Designing a minibinder against an archaeal DUF47 family protein

Target sequence: MSGQEGETQARRRTLVVLQDEMRRVLDATRVLLDEYTALTKGDKQQVGSSLEKVKQAEEDVVMLRSALIRELSQVGTLLVNREDVLRAAFSVEDIFGHINGVAFKMSQMSRASAKNKKYKEAIMELLGLLVDGISKLNESVRALSINPDQAFQMAAQVQQIESSIDNNYRVAIAMTMKTASSVKELIIVKEVLESIENCADAMLDASDASTILALGS

Starting binder sequence: SRLAFARAVIRAVAELARQYKSGEVTREELVRLMIDYRADTAGTDAEAPMIDVLFLTFLHYLLSKERYREVRDLWNVERDRYDRDGGGGRDRDR

Computed backbone of the complex, before any changes:
């Protein structure tokens, strides 16, 4: 009786924290677009500001994880799927590490490389897909507390967008091999492209963890 | 129930993955069996997406990354073809 009520409230509170983490991931992902635009303009101050925003967002998530652990410790054994909740939260947090990786690697690009038409088109397309995918993941996580069917529908879209990113990444790598005029340029652009693909992989891992959590609803 | 439906789907994809890993079925045969299962099992607009996400979620866990991507790529093509053609179980006016 009270155990059931306590479990329901604990689940609701932990889902709110998870949903807040996902919103922050989405916001940080959008900062990557701002950073790339700043790179094309040679705006070093805005690039630095974007790097700091992404770093701060990851540090803020550590505090949200502490709140989540506190909620889980207060209910003790009342929340039967707390391992699935923690796995989902860790997977979402892992995306921040990859977003920071993308931000750092983009900052290594010269303005000339960032303005190169082929690189810009490829990177902006991949970043746009990443934002779209993270947005669908956010919708999936929000639906966990309301409509599991919508959560599954959004997760299916995350899977499709990740597949599109994988395919676009391979095309972009092939293009970079033909376009790069030096080994240094090739390495830097390749690392940027690879970091975006790695972030998309982390997004997919978080979607899997969220889907497993939805099955326990 | 939703849980019973999900367990049946998970059991099906786990068995298909086992047959694929053992070499009993090729990638092409695996994807055909997945399409057939989806066609036979999804009765509502909500059930097909649930099967789709569970198939790929559990293939991602059960297969190496490279094998998962090879199956996923073919699955996406064949599923889209099936849905465009009106589906075998729904194809009476196409």
């Amino acid at each position: 009786m009270s155990g059931q009520e306590g479990e329901t409230q604990a689940r609701r509170r932990t889902l709110v924290v998870l949903q807040d983490e996902m919103r922050r991931v989405l916001d940080a992902t959008r900062v990557l677009l701002d950073e790339y635009t700043a790179l094309t303009k040679g705006d070093k101050q805005q690039v630095g500001s974007s790097l700091e925003k992404v770093k701060q967002a990851e540090e803020d998530v550590v505090m949200l994880r502490s709140a989540l652990i506190r909620e889980l410790s207060q209910v003790g054994t009342l929340l039967v799927n707390r391992e699935d909740v923690l796995r989902a939260a860790f997977s979402v947090e892992d995306i921040f590490g990859h977003i920071n990786g993308v931000a750092f690697k983009m900052s290594q690009m010269s303005r000339a490389s960032a303005k190169n038409k082929k690189y810009k088109e490829a990177i902006m397309e991949l970043l746009g897909l990443l934002v779209d995918g993270i947005s669908k993941l956010n919708e999936s996580v929000r639906a966990l507390s309301i409509n599991p069917d919508q959560a599954f529908q959004m997760a299916a879209q995350v899977q499709q967008i990740e597949s599109s990113i994988d395919n676009n990444y391979r095309v972009a790598i092939a293009m970079t091999m033909k376009t790069a005029s030096s080994v240094k340029e090739l390495i830097i652009v390749k690392e940027v492209l690879e970091s975006i693909e790695n972030c998309a992989d982390a997004m997919l891992d978080a979607s899997d963890a969220s889907t497993i959590l939805a099955l326990g609803s | 129930s939703r849980l019973a439906f999900a367990r049946a789907v998970i059991r099906a994809v786990a068995e298909l993955a086992r047959q694929y890993k053992s070499g009993e079925v090729t990638r092409e045969e695996l994807v055909r069996l997945m399409i057939d299962y989806r066609a036979d099992t999804a009765g509502t607009d909500a059930e097909a997406p649930m099967i789709d996400v569970l198939f790929l979620t559990f293939l991602h866990y059960l297969l190496s990354k490279e094998r998962y991507r090879e199956v996923r790529d073919l699955w996406n093509v064949e599923r889209d073809r099936y849905d465009r053609d009106g589906g075998g179980g729904r194809d009476r006016d196409r």

Nothing here was measured: every structure and every effect on binding is a computed prediction.

1. The binder's K65, in helix 4, forms a salt bridge with the target's D201. Is the K65H variant predicted to bind worse than the parent sequence, meaning the best design so far? Result: No, it is predicted to bind about as well. The shorter, mostly uncharged histidine only grazes D201, which suggests that this salt bridge contributes little. The mutation is not kept.

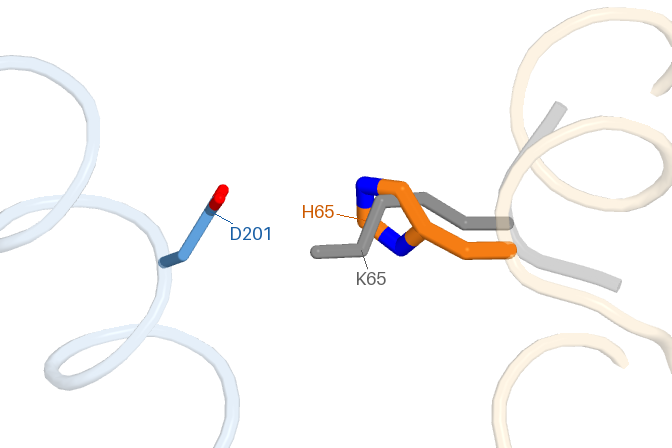
K65H beside the target's D201, with the old side chain in gray, the new one in orange and target residues in blue. Throughout, dashed lines are the polar contacts of just the one model drawn; the text counts only contacts that most of the models share.

2. In helix 3, the binder's H60 rests against the target's L204 and hydrogen-bonds to D208. Briefly, how does H60R affect predicted binding? Result: It improves it greatly. Arginine still lies against L204 and forms salt bridges with the target's D205 and D208. Elsewhere, the binder's A6 replaces L54 against the target's L215, V53 reaches the target's T211, T57 hydrogen-bonds to D208, and R69 loses its salt bridges to the target's E197 and D201. The gain probably comes from a long, positive side chain that can cross the leucine and reach the acidic patch. This variant becomes the parent sequence.

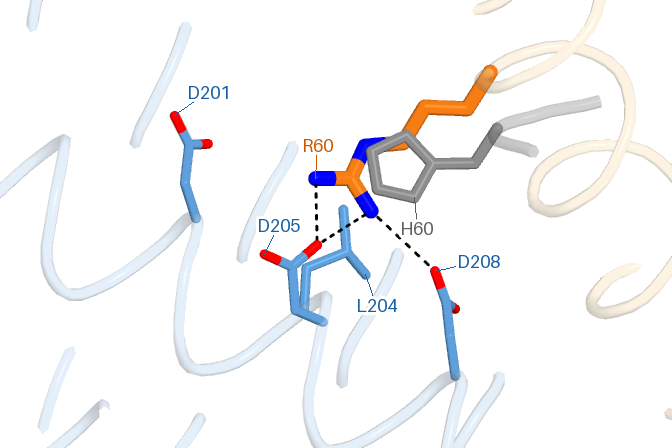
H60R with the target's D201, L204, D205 and D208.

3. The binder's D73, in helix 4, makes only glancing contact with the target's N167. What is D73P expected to do to binding? Result: It weakens predicted binding severely. The variant has no reliable modelled placement on the target, so its contacts cannot be read. Proline lacks the backbone hydrogen that a helix needs, and it may distort helix 4 right beside the binder's R72, an interface residue. The parent sequence stays.

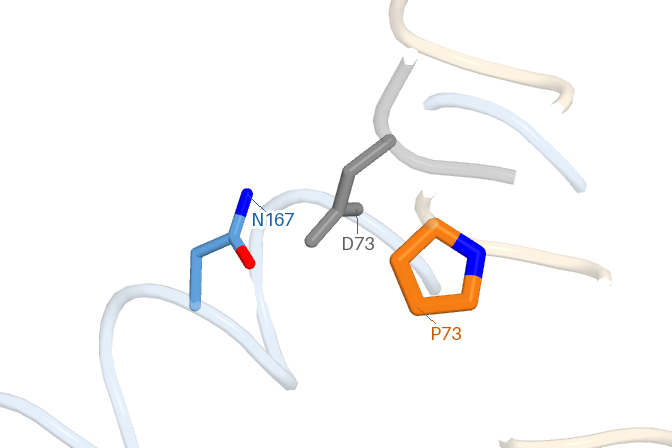
D73P near the target's N167.

4. The binder's R72, in helix 4, forms salt bridges with the target's E162 and D166, hydrogen-bonds to S163 and N167, and lies against S163 and D166. Does R72S leave a worse predicted binder than the parent sequence? Result: Yes, it is predicted to bind far worse. Serine holds no lasting contact with the target. The binder's R69 picks up salt bridges to the target's E162, E197 and D201, but these evidently do not compensate. Serine seems to lack both the reach and the charge for this acidic site, and R72 is retained.

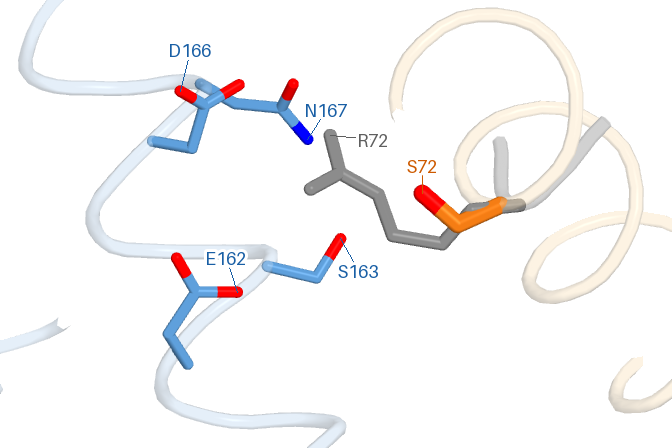
R72S with the target's E162, S163, D166 and N167.

5. The binder's P49, in helix 3, sits against the target's Q153. In short, what is the computed effect of P49I on binding? Result: It improves it. Isoleucine keeps the contact with Q153 and adds the target's F152, although the binder's A46 leaves the target's D149 and V53 leaves the target's T211. A larger nonpolar side chain probably helps by covering more of the aromatic ring, and removing proline may also steady the helix. The parent sequence now carries H60R/P49I.

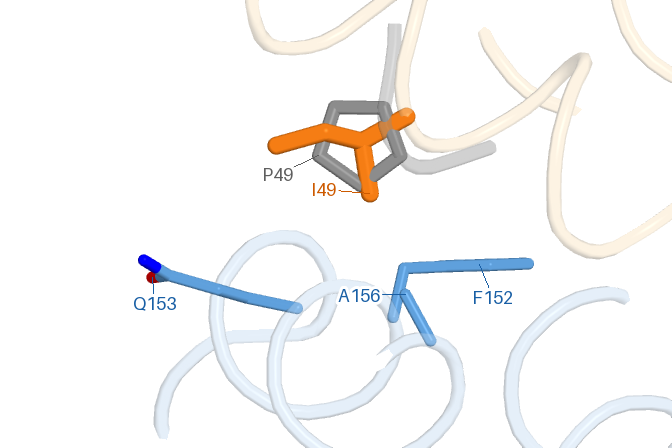
P49I with the target's F152, Q153 and A156.

6. In helix 3, the binder's V53 nestles among the target's F152, A155, A156 and Q159, with a backbone hydrogen bond to Q159. What does V53F do to modelled binding? Result: It weakens it sharply. Phenylalanine keeps most of these contacts but trades A156 for the target's T211, and the binder's L3 meets the target's L215. The site appears to fit valine closely, so a bulky ring may force the helices to sit less well together. V53 stays.

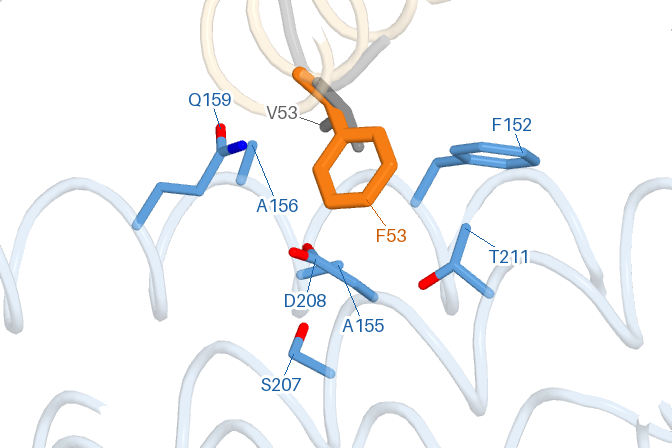
V53F with the target's F152, A155, A156, Q159, S207, D208 and T211.

7. In the current parent sequence, the binder's R60 lies along the target's L204, forms salt bridges with D205 and D208, and hydrogen-bonds to the backbone of D201. Is binding predicted to be worse after R60E? Result: Yes, it is predicted to be far worse. Glutamate still touches L204 but brings a negative charge close to D205 and D208, likely turning attraction into repulsion. The binder's V53 also loses its side-chain contact with the target's Q159, while R69 leaves the target's R170 and pairs with E197. The mutation is dropped.

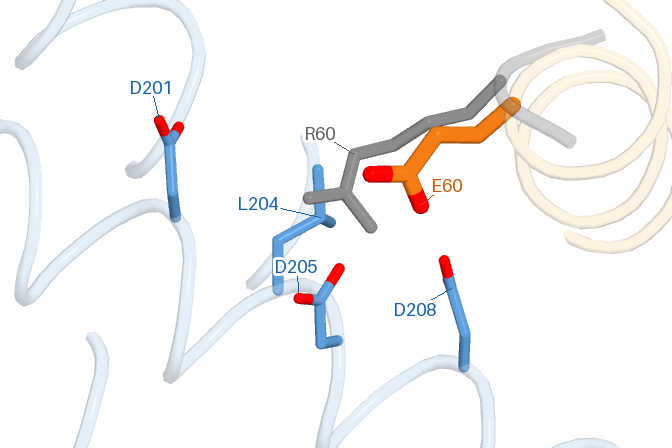
R60E with the target's D201, L204, D205 and D208.

8. The binder's G87 lies in a loop and has no persistent contact with the target. Briefly, what follows from G87D for predicted binding? Result: There is no appreciable effect. Aspartate does not engage the target either, so the added charge is probably too remote to matter. The parent sequence is unchanged.

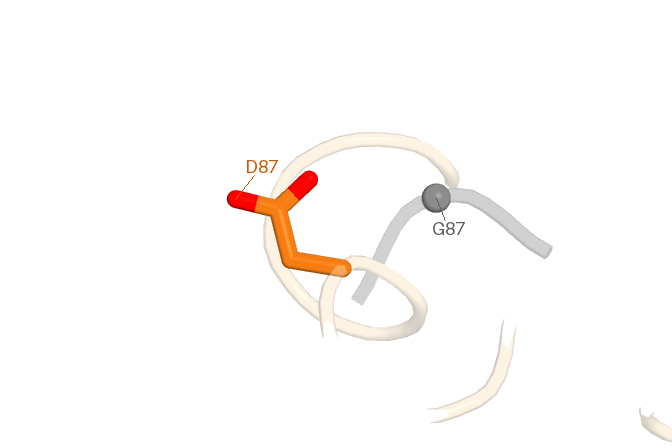
G87D, with no target residue close enough to be drawn.

9. The binder's R72 is paired with the target's E162 and D166, lying against D166 and S163 and hydrogen-bonding to the latter. What is R72N predicted to do to binding? Result: It weakens it. Asparagine retains only the hydrogen bond to S163. The binder's R69 moves from the target's R170 to E162, L54 replaces A6 against the target's L215, and Y61 meets the target's I212. As with serine, a short neutral side chain seems unable to stand in for arginine's salt bridges, though the surviving hydrogen bond may explain the milder loss. R72 remains.

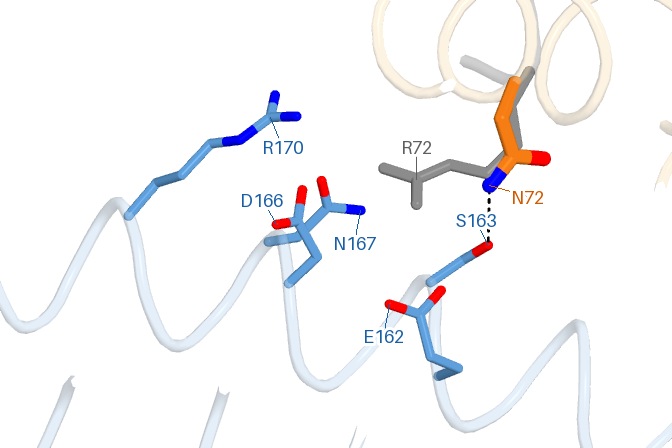
R72N with the target's E162, S163, D166, N167 and R170.

10. The binder's D45, in helix 3, makes no stable contact with the target. Is the D45E variant expected to bind worse than the parent sequence? Result: No, its predicted binding is about the same. Glutamate keeps the charge, and its extra length still brings no stable contact, so the interface presumably has little to respond to. The mutation is not carried forward.

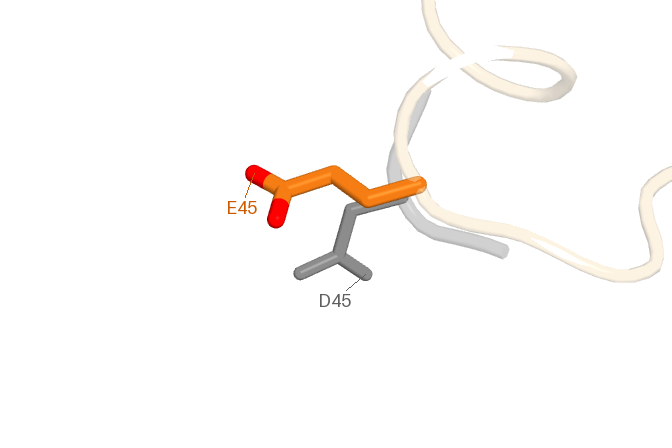
D45E, with no target residue near enough to be shown.

11. The binder's R60 combines nonpolar contact with the target's L204, salt bridges to D205 and D208, and a hydrogen bond to the D201 backbone. How does R60L affect computed binding? Result: It impairs it greatly. Leucine keeps only the contact with L204. The binder's R69 exchanges the target's R170 for E197 and D201, V53 loses side-chain contact with the target's Q159, and R72 loses its hydrogen bond to the target's S163. Leucine brings no repelling charge, so losing arginine's polar interactions appears to be costly in itself. R60 is retained.

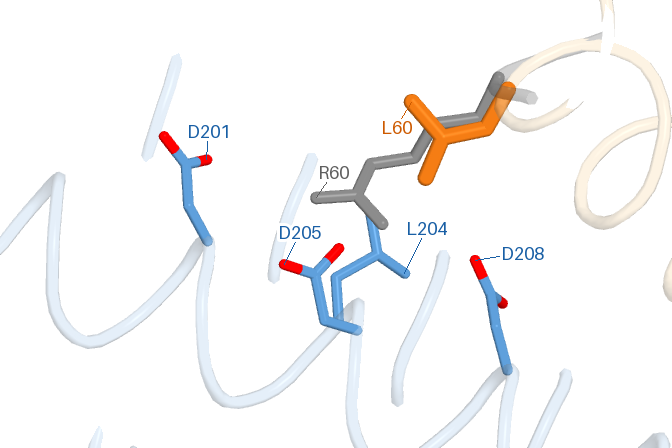
R60L with the target's D201, L204, D205 and D208.

12. In helix 1, the binder's R2 leans on the target's P148 and forms a salt bridge with D149. What does R2M do to predicted binding? Result: It weakens it. Methionine preserves the contact with P148 but cannot pair with D149. The binder's A6 also leaves the target's L215, and the V53 side chain leaves the target's Q159. The positive charge probably helps hold helix 1 in place, which a neutral chain of similar length cannot do as well. The parent sequence stays.

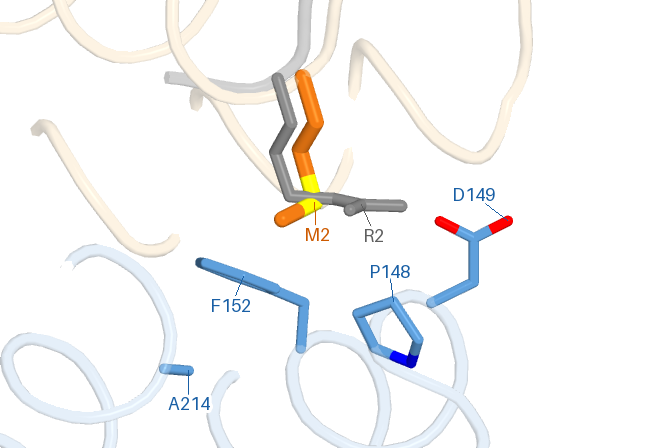
R2M with the target's P148, D149, F152 and A214.

13. The binder's L54, in helix 3, just brushes the target's T211 and L215. Does L54Y make a worse predicted binder than the parent sequence? Result: Yes, it is predicted to bind far worse. Tyrosine presses against the target's F152, T211 and L215 and hydrogen-bonds to the T211 backbone, and the binder's V53 reaches T211 too. However, the binder's R2, A6 and V53 lose their close fit with the target's P148, L215 and Q159, respectively. The large ring may make its own contacts at the price of wedging its neighbors away. L54 is kept.

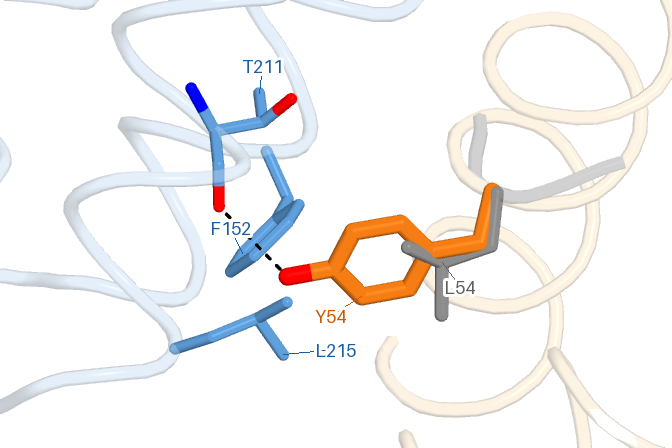
L54Y with the target's F152, T211 and L215.

14. The binder's V53 fills the space by the target's F152, A155, A156 and Q159. Briefly, what is the modelled effect of V53T on binding? Result: It impairs it severely. Threonine touches the target's F152 and T211, hydrogen-bonds to the F152 backbone and keeps the backbone bond to Q159, but its side chain no longer fits against A155, A156 or Q159. The binder's L54 gains the target's L215, and R69 trades the target's R170 for E197. Threonine is nearly the same shape as valine, so its hydroxyl is the likely problem. Together with V53F, this suggests a site that needs a small, nonpolar residue. V53 stays.

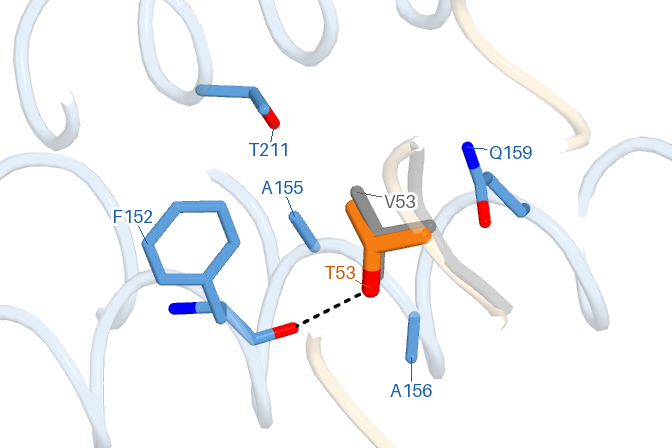
V53T with the target's F152, A155, A156, Q159 and T211.

15. In helix 3, the binder's T57 hydrogen-bonds to the target's Q159 and D208 and sits against D208. What is T57I expected to do to binding? Result: It strengthens predicted binding. Isoleucine gives up the hydrogen bonds, stays against D208 and reaches the target's T211. Added nonpolar contact apparently outweighs the lost bonds, perhaps because those polar groups can be satisfied nearly as well by water. The parent sequence now carries H60R/P49I/T57I.

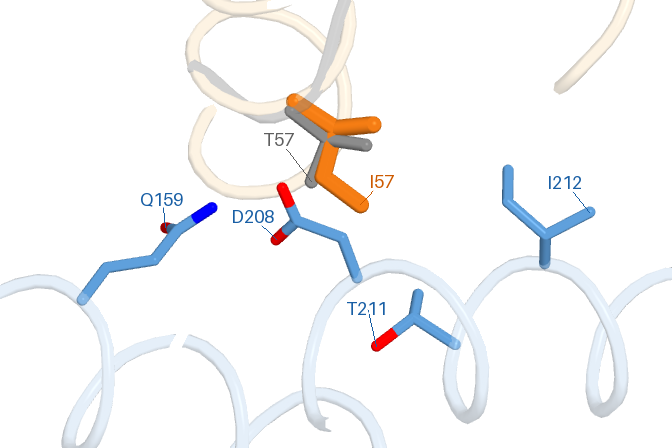
T57I with the target's Q159, D208, T211 and I212.

16. With I57 in place, the binder's R60 still lies against the target's L204 and forms salt bridges with D205 and D208. Is R60V predicted to bind worse than this parent sequence? Result: Yes, it is predicted to bind far worse. Valine loses L204 and the salt bridges and only skims D208. It seems too short for the site and, like glutamate and leucine, offers no positive charge to the aspartates. The mutation is dropped.

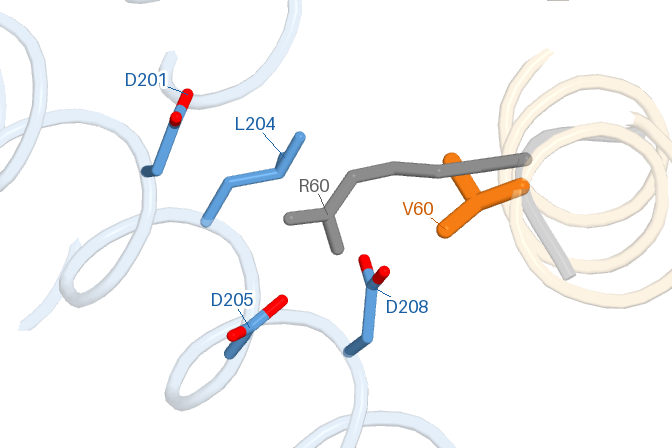
R60V with the target's D201, L204, D205 and D208.

The best design overall carries P49I/T57I/H60R and is predicted to bind far better than the starting binder. Its interface is modelled with confidence.

Final binder sequence: SRLAFARAVIRAVAELARQYKSGEVTREELVRLMIDYRADTAGTDAEAIMIDVLFLIFLRYLLSKERYREVRDLWNVERDRYDRDGGGGRDRDR

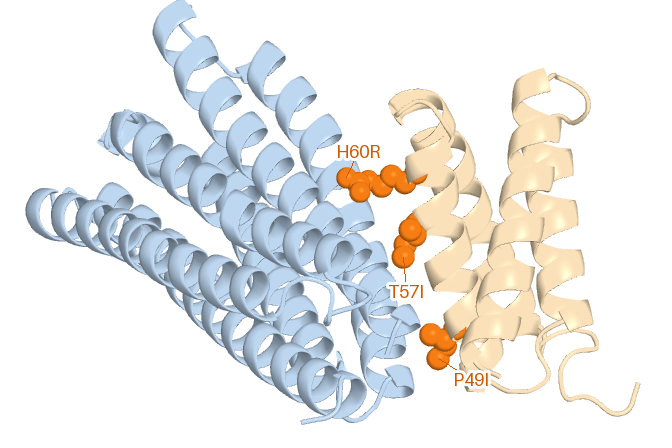
The whole final complex, with the target in pale blue, the binder in pale orange and the side chains that differ from the start as orange spheres.

Against this target, the predictions favor long, positive side chains facing the acidic patches. The binder's R60 serves the target's D205 and D208 while covering L204, R72 serves E162 and D166, and R2 serves D149. The salt bridge from the binder's K65 to the target's D201 appears dispensable, and binder positions 45 and 87 are indifferent to the mutations tried.

Along binder helix 3, the predictions favor nonpolar side chains of the right size: isoleucine at 49 against the target's F152 and Q153, valine at 53 among F152, A155, A156 and Q159, leucine at 54, and isoleucine at 57 against D208 and T211. They disfavor aromatic bulk at binder positions 53 and 54, a hydroxyl at 53, proline at 73, a negative charge at 60, and neutral replacements for the arginines at 2, 60 and 72.